Researcher: The target is a pyridoxamine 5'-phosphate oxidase family protein from an unclassified Streptomyces.

Target sequence: MGERVNVEGLLLTTRCLRLLATARVGRIVHTHHALPAALPVPFCLDADFTVVVRTSAESRLAGAIDRAVVAFQADEVDPAERSGWSVVVTGRATAVTDPAEHRRLSRTGPCSWRASCHDIFFRIEPELITGSELGARRVLHDARRMS

Starting minibinder: RIFSYELILDLIDRIPRRYPRNPRARRFLARLQRKMRRKARRSKDGGGNARRARRQRRERLRILYEILDFNEHVEANDDQ

Folding the sequences together gives this model.
């Protein structure tokens, strides 16, 4: 009983995942020289509920986040309607090294921003999912870590 | 895990408490329970094939979206 997410928590976590699935770009937040840094990256939500981001092998991000705990954030905001959403996924990022997974993600995963990049994919295991919706009068609930 | 078949079945069992006299909720629950029990059996029988595991997770997510859609519909209409 204490180990289960209550009904509202599970529904709100599911809504956060649905919202993430509608976006294609977000931000990785990580630590660089003891300071927070945020970089935009293309991403998708994979079928195993992990966030997959795409970057170049030459990116400083590629060397900084492998095997590190990061935050990933995506949002969509309409200032005129005072509406939108923001979702944060916190978890460990690991490089995708399996060639079959790399081929699959190249075909069906996040878009490349540059034709000349050597692509690296990172998978973020969701340890914490949080979110908020603007203008809906609901506050998205903090989700328990996926086990 | 938040998306295990066991947790989803628990969610399906608990939704009628929100709408105790709603016949649509009972029909919805019965359909999803049958679907989930079949998939839970296949999951245990199948073992650890990664391709199958990804397919099962996608199927669970679809069921969660159905539950979310149903719950939002009932809340919006205040229909029991």
């Amino acid at each position: 009983m204490g180990e289960r997410v209550n009904v509202e928590g599970l529904l709100l976590t599911t809504r956060c995942l649905r919202l993430l699935a509608t976006a294609r770009v977000g931000r990785i937040v990580h630590t660089h020289h003891a300071l927070p840094a945020a970089l935009p990256v293309p991403f998708c939500l994979d079928a195993d509920f992990t966030v997959v981001v795409r970057t170049s092998a030459e990116s400083r991000l590629a060397g900084a986040i492998d095997r590190a705990v990061v935050a990933f954030q995506a949002d969509e905001v309409d200032p005129a309607e005072r509406s939108g959403w923001s979702v944060v996924v916190t978890g460990r990022a690991t490089a995708v090294t399996d060639p079959a997974e790399h081929r699959r993600l190249s075909r069906t995963g996040p878009c490349s921003w540059r034709a000349s990049c050597h692509d690296i994919f990172f998978r973020i295991e969701p340890e914490l999912i949080t979110g908020s919706e603007l203008g809906a009068r609901r506050v998205l609930h903090d989700a328990r870590r996926m086990s | 895990r938040i998306f295990s078949y066991e947790l989803i079945l628990d969610l399906i069992d608990r939704i009628p408490r929100r709408y105790p006299r709603n016949p649509r909720a009972r029909r919805f629950l019965a359909r999803l329970q049958r679907k989930m029990r079949r998939k839970a059996r296949r999951s245990k029988d199948g073992g650890g094939n990664a391709r199958r595991a990804r397919r099962q997770r996608r199927e669970r997510l679809r069921i969660l979206y159905e539950i979310l859609d149903f719950n939002e519909h009932v809340e919006a209409n205040d229909d029991q």

All structures and effects on binding here are a prediction model's presumably reasonable guesses, not measurements.

What does p.Tyr65Phe do in the binder's third helix?

Modeller: It outperforms the starting design in silico and becomes the template. Tyr65 lies against target Thr14 and Arg18, hydrogen-bonding to the latter's backbone. Phe65 gives up that bond but also reaches target Leu17 and Ala21, so a wholly nonpolar ring seems to suit this patch.

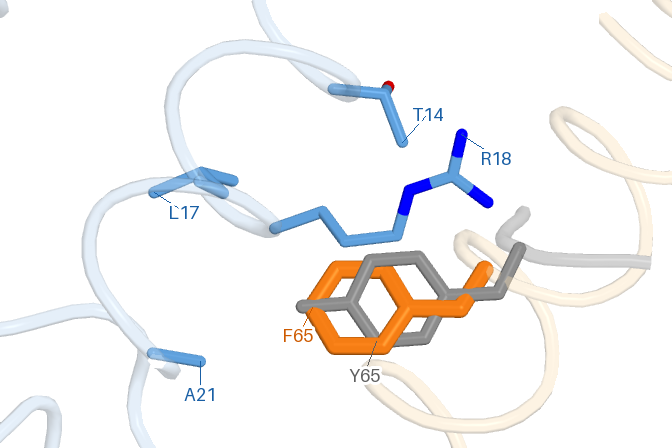
Binder p.Tyr65Phe beside target Thr14, Leu17, Arg18 and Ala21, with the old side chain gray, the new one orange and target residues blue. The close-ups each come from a single predicted structure, whose polar contacts are dashed; a bond that most other predictions lack is treated as absent in the text.

Researcher: What about p.Ile2Arg, p.Leu61Ile, p.Leu64Val and p.Asp69Tyr together?

Modeller: That variant ranks far worse, with no reliable placement on the target. In the template, binder Ile2, Leu61 and Leu64 all touch target Phe49, while Asp69 pairs with target Arg18. Disturbing that nonpolar cluster and removing a salt bridge could both matter.

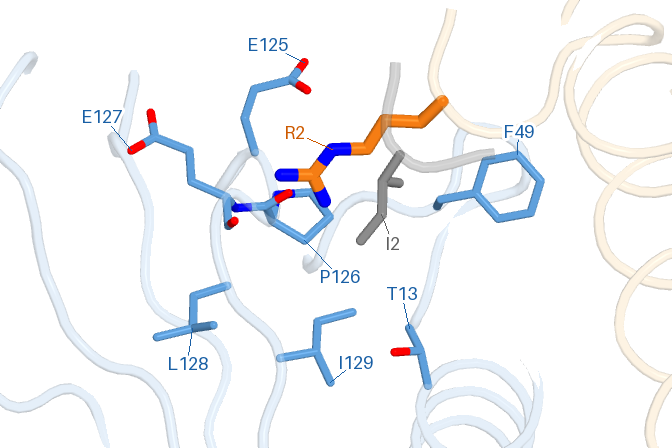
Binder p.Ile2Arg overlaid on the template's pose, near target Phe49, Glu127 and Ile129.

Researcher: And p.Phe3Tyr, p.Leu64Lys, p.Phe65Tyr and p.Leu68Glu?

Modeller: They are expected to hurt badly, and the complex becomes uncertain. Binder Phe3 and Leu64 normally meet target Phe49, and Phe65 and Leu68 cover the target helix around Thr14 and Arg18. All four replacements add polarity, plausibly too much for these surfaces, though no single one can be blamed.

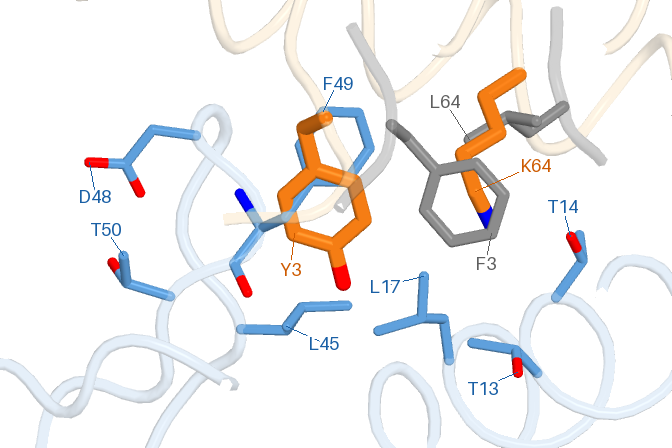
Binder p.Phe3Tyr and p.Leu64Lys overlaid on the template's pose, near target Thr13, Thr14, Leu17 and Phe49.

Researcher: How does p.Arg54Met fare alone?

Modeller: It underperforms in silico. Binder Arg54, in the third helix, forms a salt bridge with target Glu101 while resting against target Arg104. Methionine keeps the Arg104 contact but loses the bridge, which apparently is worth more than relief from the neighbouring positive charge.

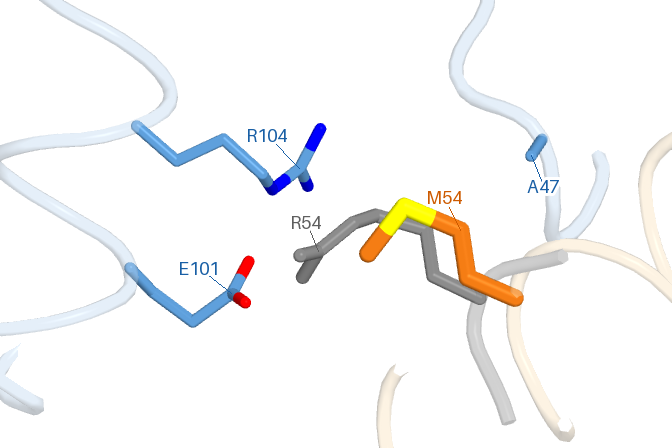
Binder p.Arg54Met with target Ala47, Glu101 and Arg104.

Researcher: Suppose p.Arg54Met comes with p.Arg14Gln, in the first helix.

Modeller: The pair also ranks worse than the template. Binder Gln14 touches target Val7 just as arginine does, while Met54 only grazes target Ala47. The missing bridge to target Glu101 may be enough to explain this, so it says little about glutamine.

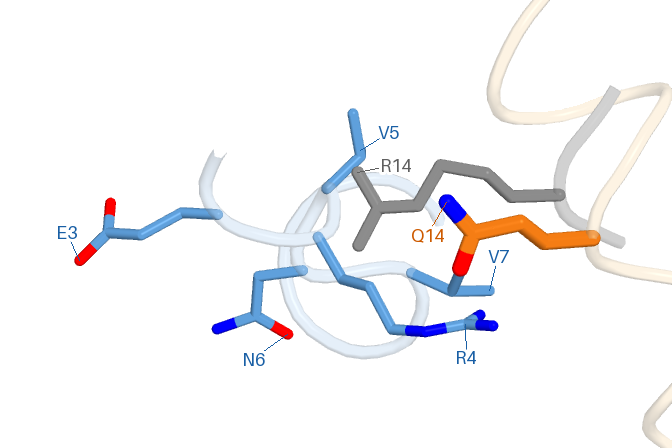
Binder p.Arg14Gln beside the target stretch from Glu3 to Val7.

Researcher: What happens with p.Ile2Glu, in the binder's opening loop?

Modeller: This mutation is expected to hurt greatly, leaving no trustworthy pose. Binder Ile2 sits against target Phe49. A carboxylate is probably a poor partner for that ring, particularly with target Glu127 nearby.

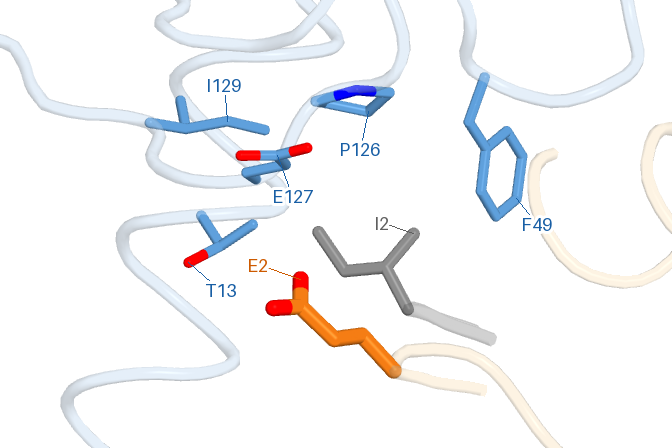
Binder p.Ile2Glu near target Phe49, Pro126, Glu127 and Ile129.

Researcher: How about p.Arg1Asp, p.Arg14Gln, p.Leu61Ile and p.Asn71Val?

Modeller: This variant ranks better, and all four mutations enter the template. Binder Gln14 keeps target Val7, adds Arg4 and hydrogen-bonds to the Val5 backbone. Binder Asp10 gains a bond to that backbone too, plus a salt bridge with target Arg4, perhaps helped by the removal of a nearby positive charge.

In the third helix, Ile61 adds target Leu17 to its Phe49 contact, and Val71 offers target Leu11 a greasier partner than asparagine. Binder position 1 makes no lasting contact either way. A few contacts lapse, including binder Phe65 with target Ala21, and the credit cannot be divided.

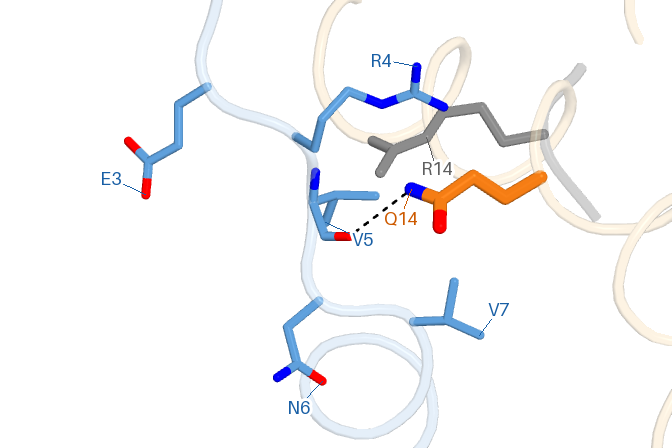
Binder p.Arg14Gln with target Arg4, Val5, Val7 and their neighbours.

Researcher: What do p.Ile2Pro and p.Glu72Tyr do?

Modeller: Together they underperform in silico. Binder Ile2 now lies on target Glu127 and Ile129, whereas proline merely brushes that area. Binder Glu72, in the third helix, bridges target Arg15 and Arg18; tyrosine touches and hydrogen-bonds to Arg15 but supplies no charge. Either loss could be responsible.

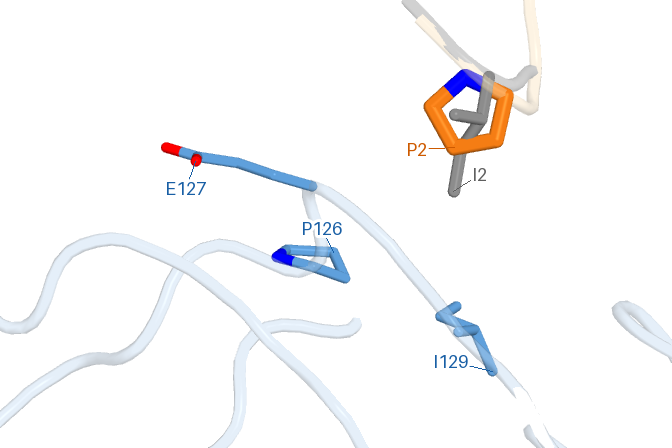
Binder p.Ile2Pro beside target Pro126, Glu127 and Ile129.

Researcher: And p.Ala50Arg with p.Asp78Leu?

Modeller: They are expected to help, and both are carried into the template. Neither of these third-helix positions touches the target consistently, before or after, so the contacts don't explain the gain. An effect on the binder's own helix or overall charge is possible.

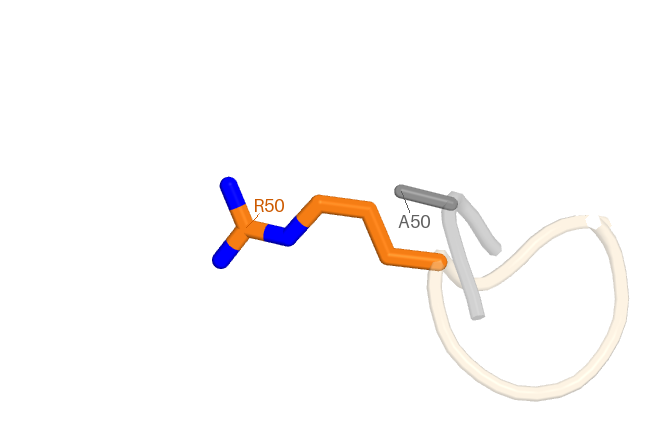
Binder p.Ala50Arg, with no target residue close enough to draw.

Researcher: What about p.Leu11Phe in the first helix?

Modeller: It ranks far worse. Binder Leu11 nestles against target Val7, Leu10 and Leu11, and phenylalanine meets the same residues, while binder Gln14 loses touch with target Arg4. That hardly accounts for so large a drop, though the bulkier ring may fit poorly.

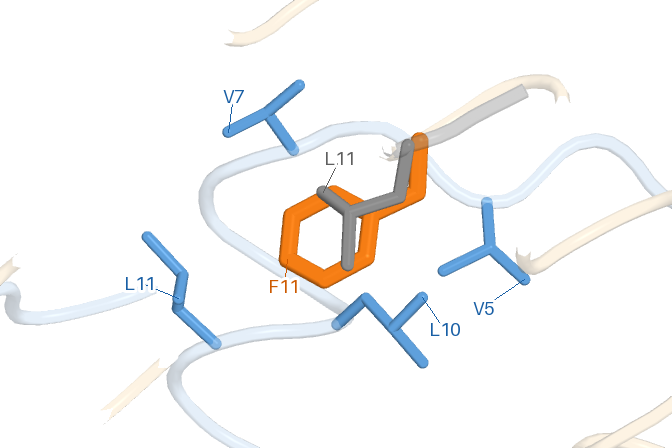
Binder p.Leu11Phe among target Val5, Val7, Leu10 and Leu11.

Researcher: How does p.Phe65Gln with p.Val71Trp compare?

Modeller: It heavily underperforms in silico, without a dependable docking position. In the template, binder Phe65 spans target Thr14, Leu17, Arg18 and Phe49, and Val71 touches target Leu11. Glutamine removes a broad nonpolar face and tryptophan may crowd its site, but their effects aren't separated.

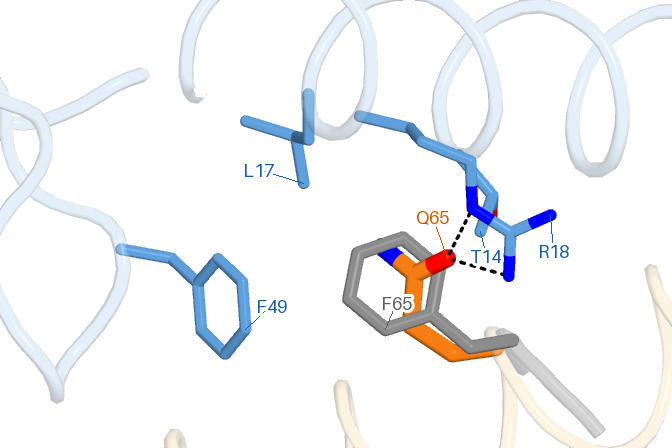
Binder p.Phe65Gln with target Thr14, Leu17, Arg18 and Phe49.

Researcher: And p.Arg18Lys in the binder's first helix?

Modeller: It ranks about level, so the template keeps arginine. Both side chains lie along target Val7 and form a salt bridge with target Glu8. A long stem with a positive tip appears sufficient.

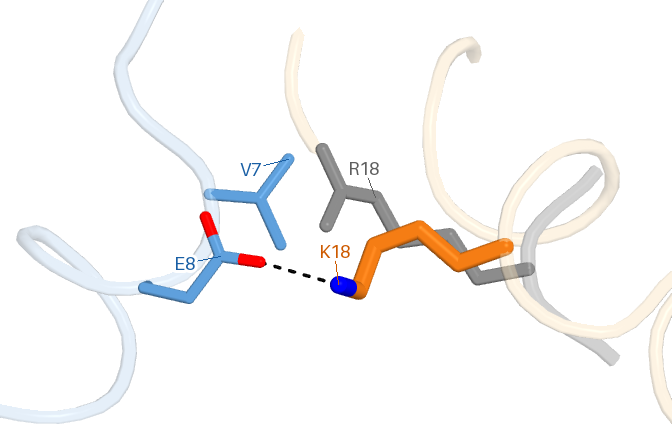
Binder p.Arg18Lys beside target Val7 and Glu8.

Researcher: What comes of p.Ile2Met, p.Phe3His, p.Arg54Met and p.Phe70Val?

Modeller: The set is expected to hurt severely. Binder Met2 and His3 no longer hold the target surface around Ile129. Met54 still touches target Asp48 but lacks arginine's bridges to Asp48 and Glu101, and binder Asp10 and Asp13 lose theirs to target Arg4. Binder position 70 stays off the interface. The damage may well be shared.

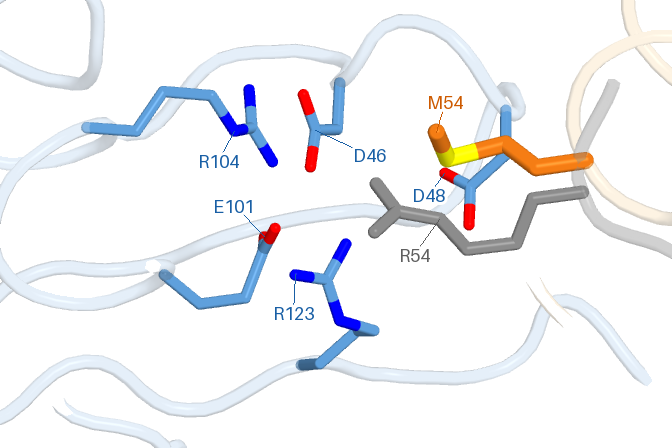
Binder p.Arg54Met near target Asp48, Glu101, Arg104 and Arg123.

Researcher: What does p.Gln14Leu do on its own?

Modeller: It underperforms in silico. Leucine retains target Val7 but loses the Arg4 contact and cannot hydrogen-bond to the Val5 backbone. Binder Asp10 also lets go of Val5, and Asp13 of Arg4. This suggests that glutamine's amide supports a polar network along the target's loop.

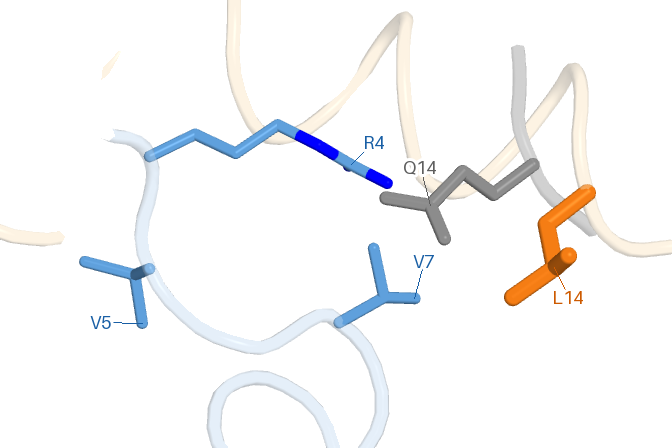
Binder p.Gln14Leu with target Arg4, Val5 and Val7.

Researcher: How about p.Phe3Leu, p.Arg17Glu, p.Ile61Met and p.Leu68Phe?

Modeller: That variant ranks far worse. Binder Leu3 loses phenylalanine's hold on target Thr13, Leu17 and Ile129, and Phe68 drops target Leu11 while keeping Thr14, Arg15 and Arg18. Met61 retains isoleucine's partners. Binder Glu17 removes a like charge near target Arg4 but forms no steady contact, and binder Asp10 loses its bridge there. The lost packing is a plausible cause, though untested alone.

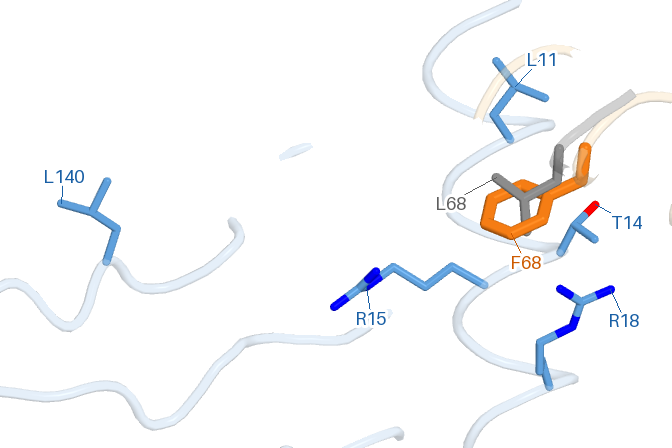
Binder p.Leu68Phe near target Leu11, Thr14, Arg15 and Arg18.

Researcher: And p.Asp10Glu with p.Phe65Ile?

Modeller: A large penalty is expected. Binder Glu10 preserves the salt bridge to target Arg4 but loses aspartate's packing and its bond to the Val5 backbone. Ile65 keeps target Thr14 and Phe49 but misses Leu17 and Arg18. Extra length at one site and less reach at the other may both contribute.

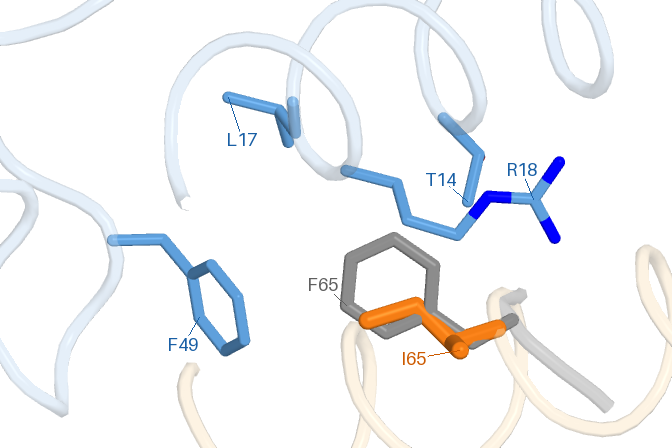
Binder p.Phe65Ile with target Thr14, Leu17, Arg18 and Phe49.

Researcher: What about p.Asp69Glu with p.Glu72Asp?

Modeller: The swap ranks worse. Binder Asp72 still bridges target Arg15 and Arg18, but Glu69 loses aspartate's pairing with Arg18. Farther away, binder Asp10 and Asp13 lose their bridges to target Arg4. The charge is unchanged, so its placement probably matters.

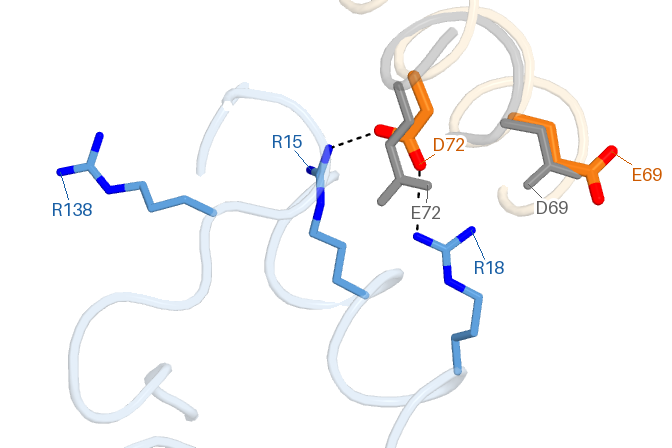
Binder p.Glu72Asp and p.Asp69Glu near target Arg15, Arg18 and Arg138.

Researcher: Which design comes out best overall?

Modeller: The template carrying p.Arg1Asp, p.Arg14Gln, p.Ala50Arg, p.Leu61Ile, p.Tyr65Phe, p.Asn71Val and p.Asp78Leu. It ranks far better than the start, with a confidently predicted interface.

Final sequence: DIFSYELILDLIDQIPRRYPRNPRARRFLARLQRKMRRKARRSKDGGGNRRRARRQRRERIRILFEILDFVEHVEANLDQ

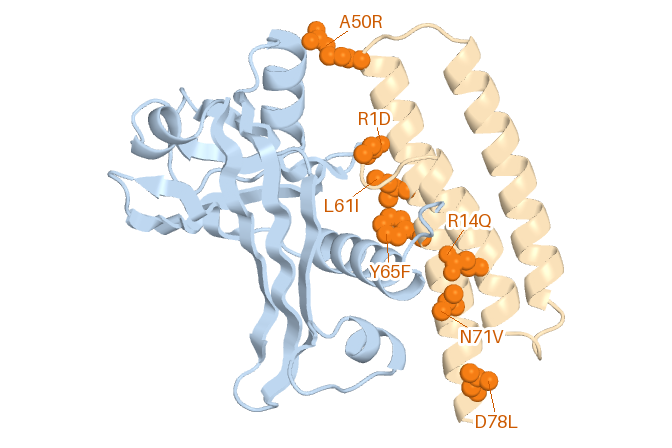
The whole final complex, with the target pale blue, the binder pale orange and side chains that differ from the start as orange spheres.

Researcher: So what does this target want from a binder?

Modeller: The predictions favor a fitted nonpolar core against the target helix from Val7 to Arg18 and the adjoining Phe49. That means leucine at binder position 11 and phenylalanine at 65, supported by aliphatic residues at 61, 64, 68 and 71. Binder Ile2 and Phe3 extend this cover to target Ile129.

Around the core, they favor well-placed polar groups. Binder Asp10, Asp13 and Gln14 engage the target's Arg4 and Val5 loop, while Asp69 and Glu72 meet the arginines at target positions 15 and 18. Binder Arg54 faces target Asp48 and Glu101, and either arginine or lysine at binder position 18 serves target Glu8.

The single mutations argue against a negative charge at binder position 2, an aromatic ring at 11, leucine at 14 and methionine at 54. Less certainly, since those changes come in groups, the predictions also discourage adding polarity to the core, replacing binder Phe3 or altering the length of the contacting acidic side chains.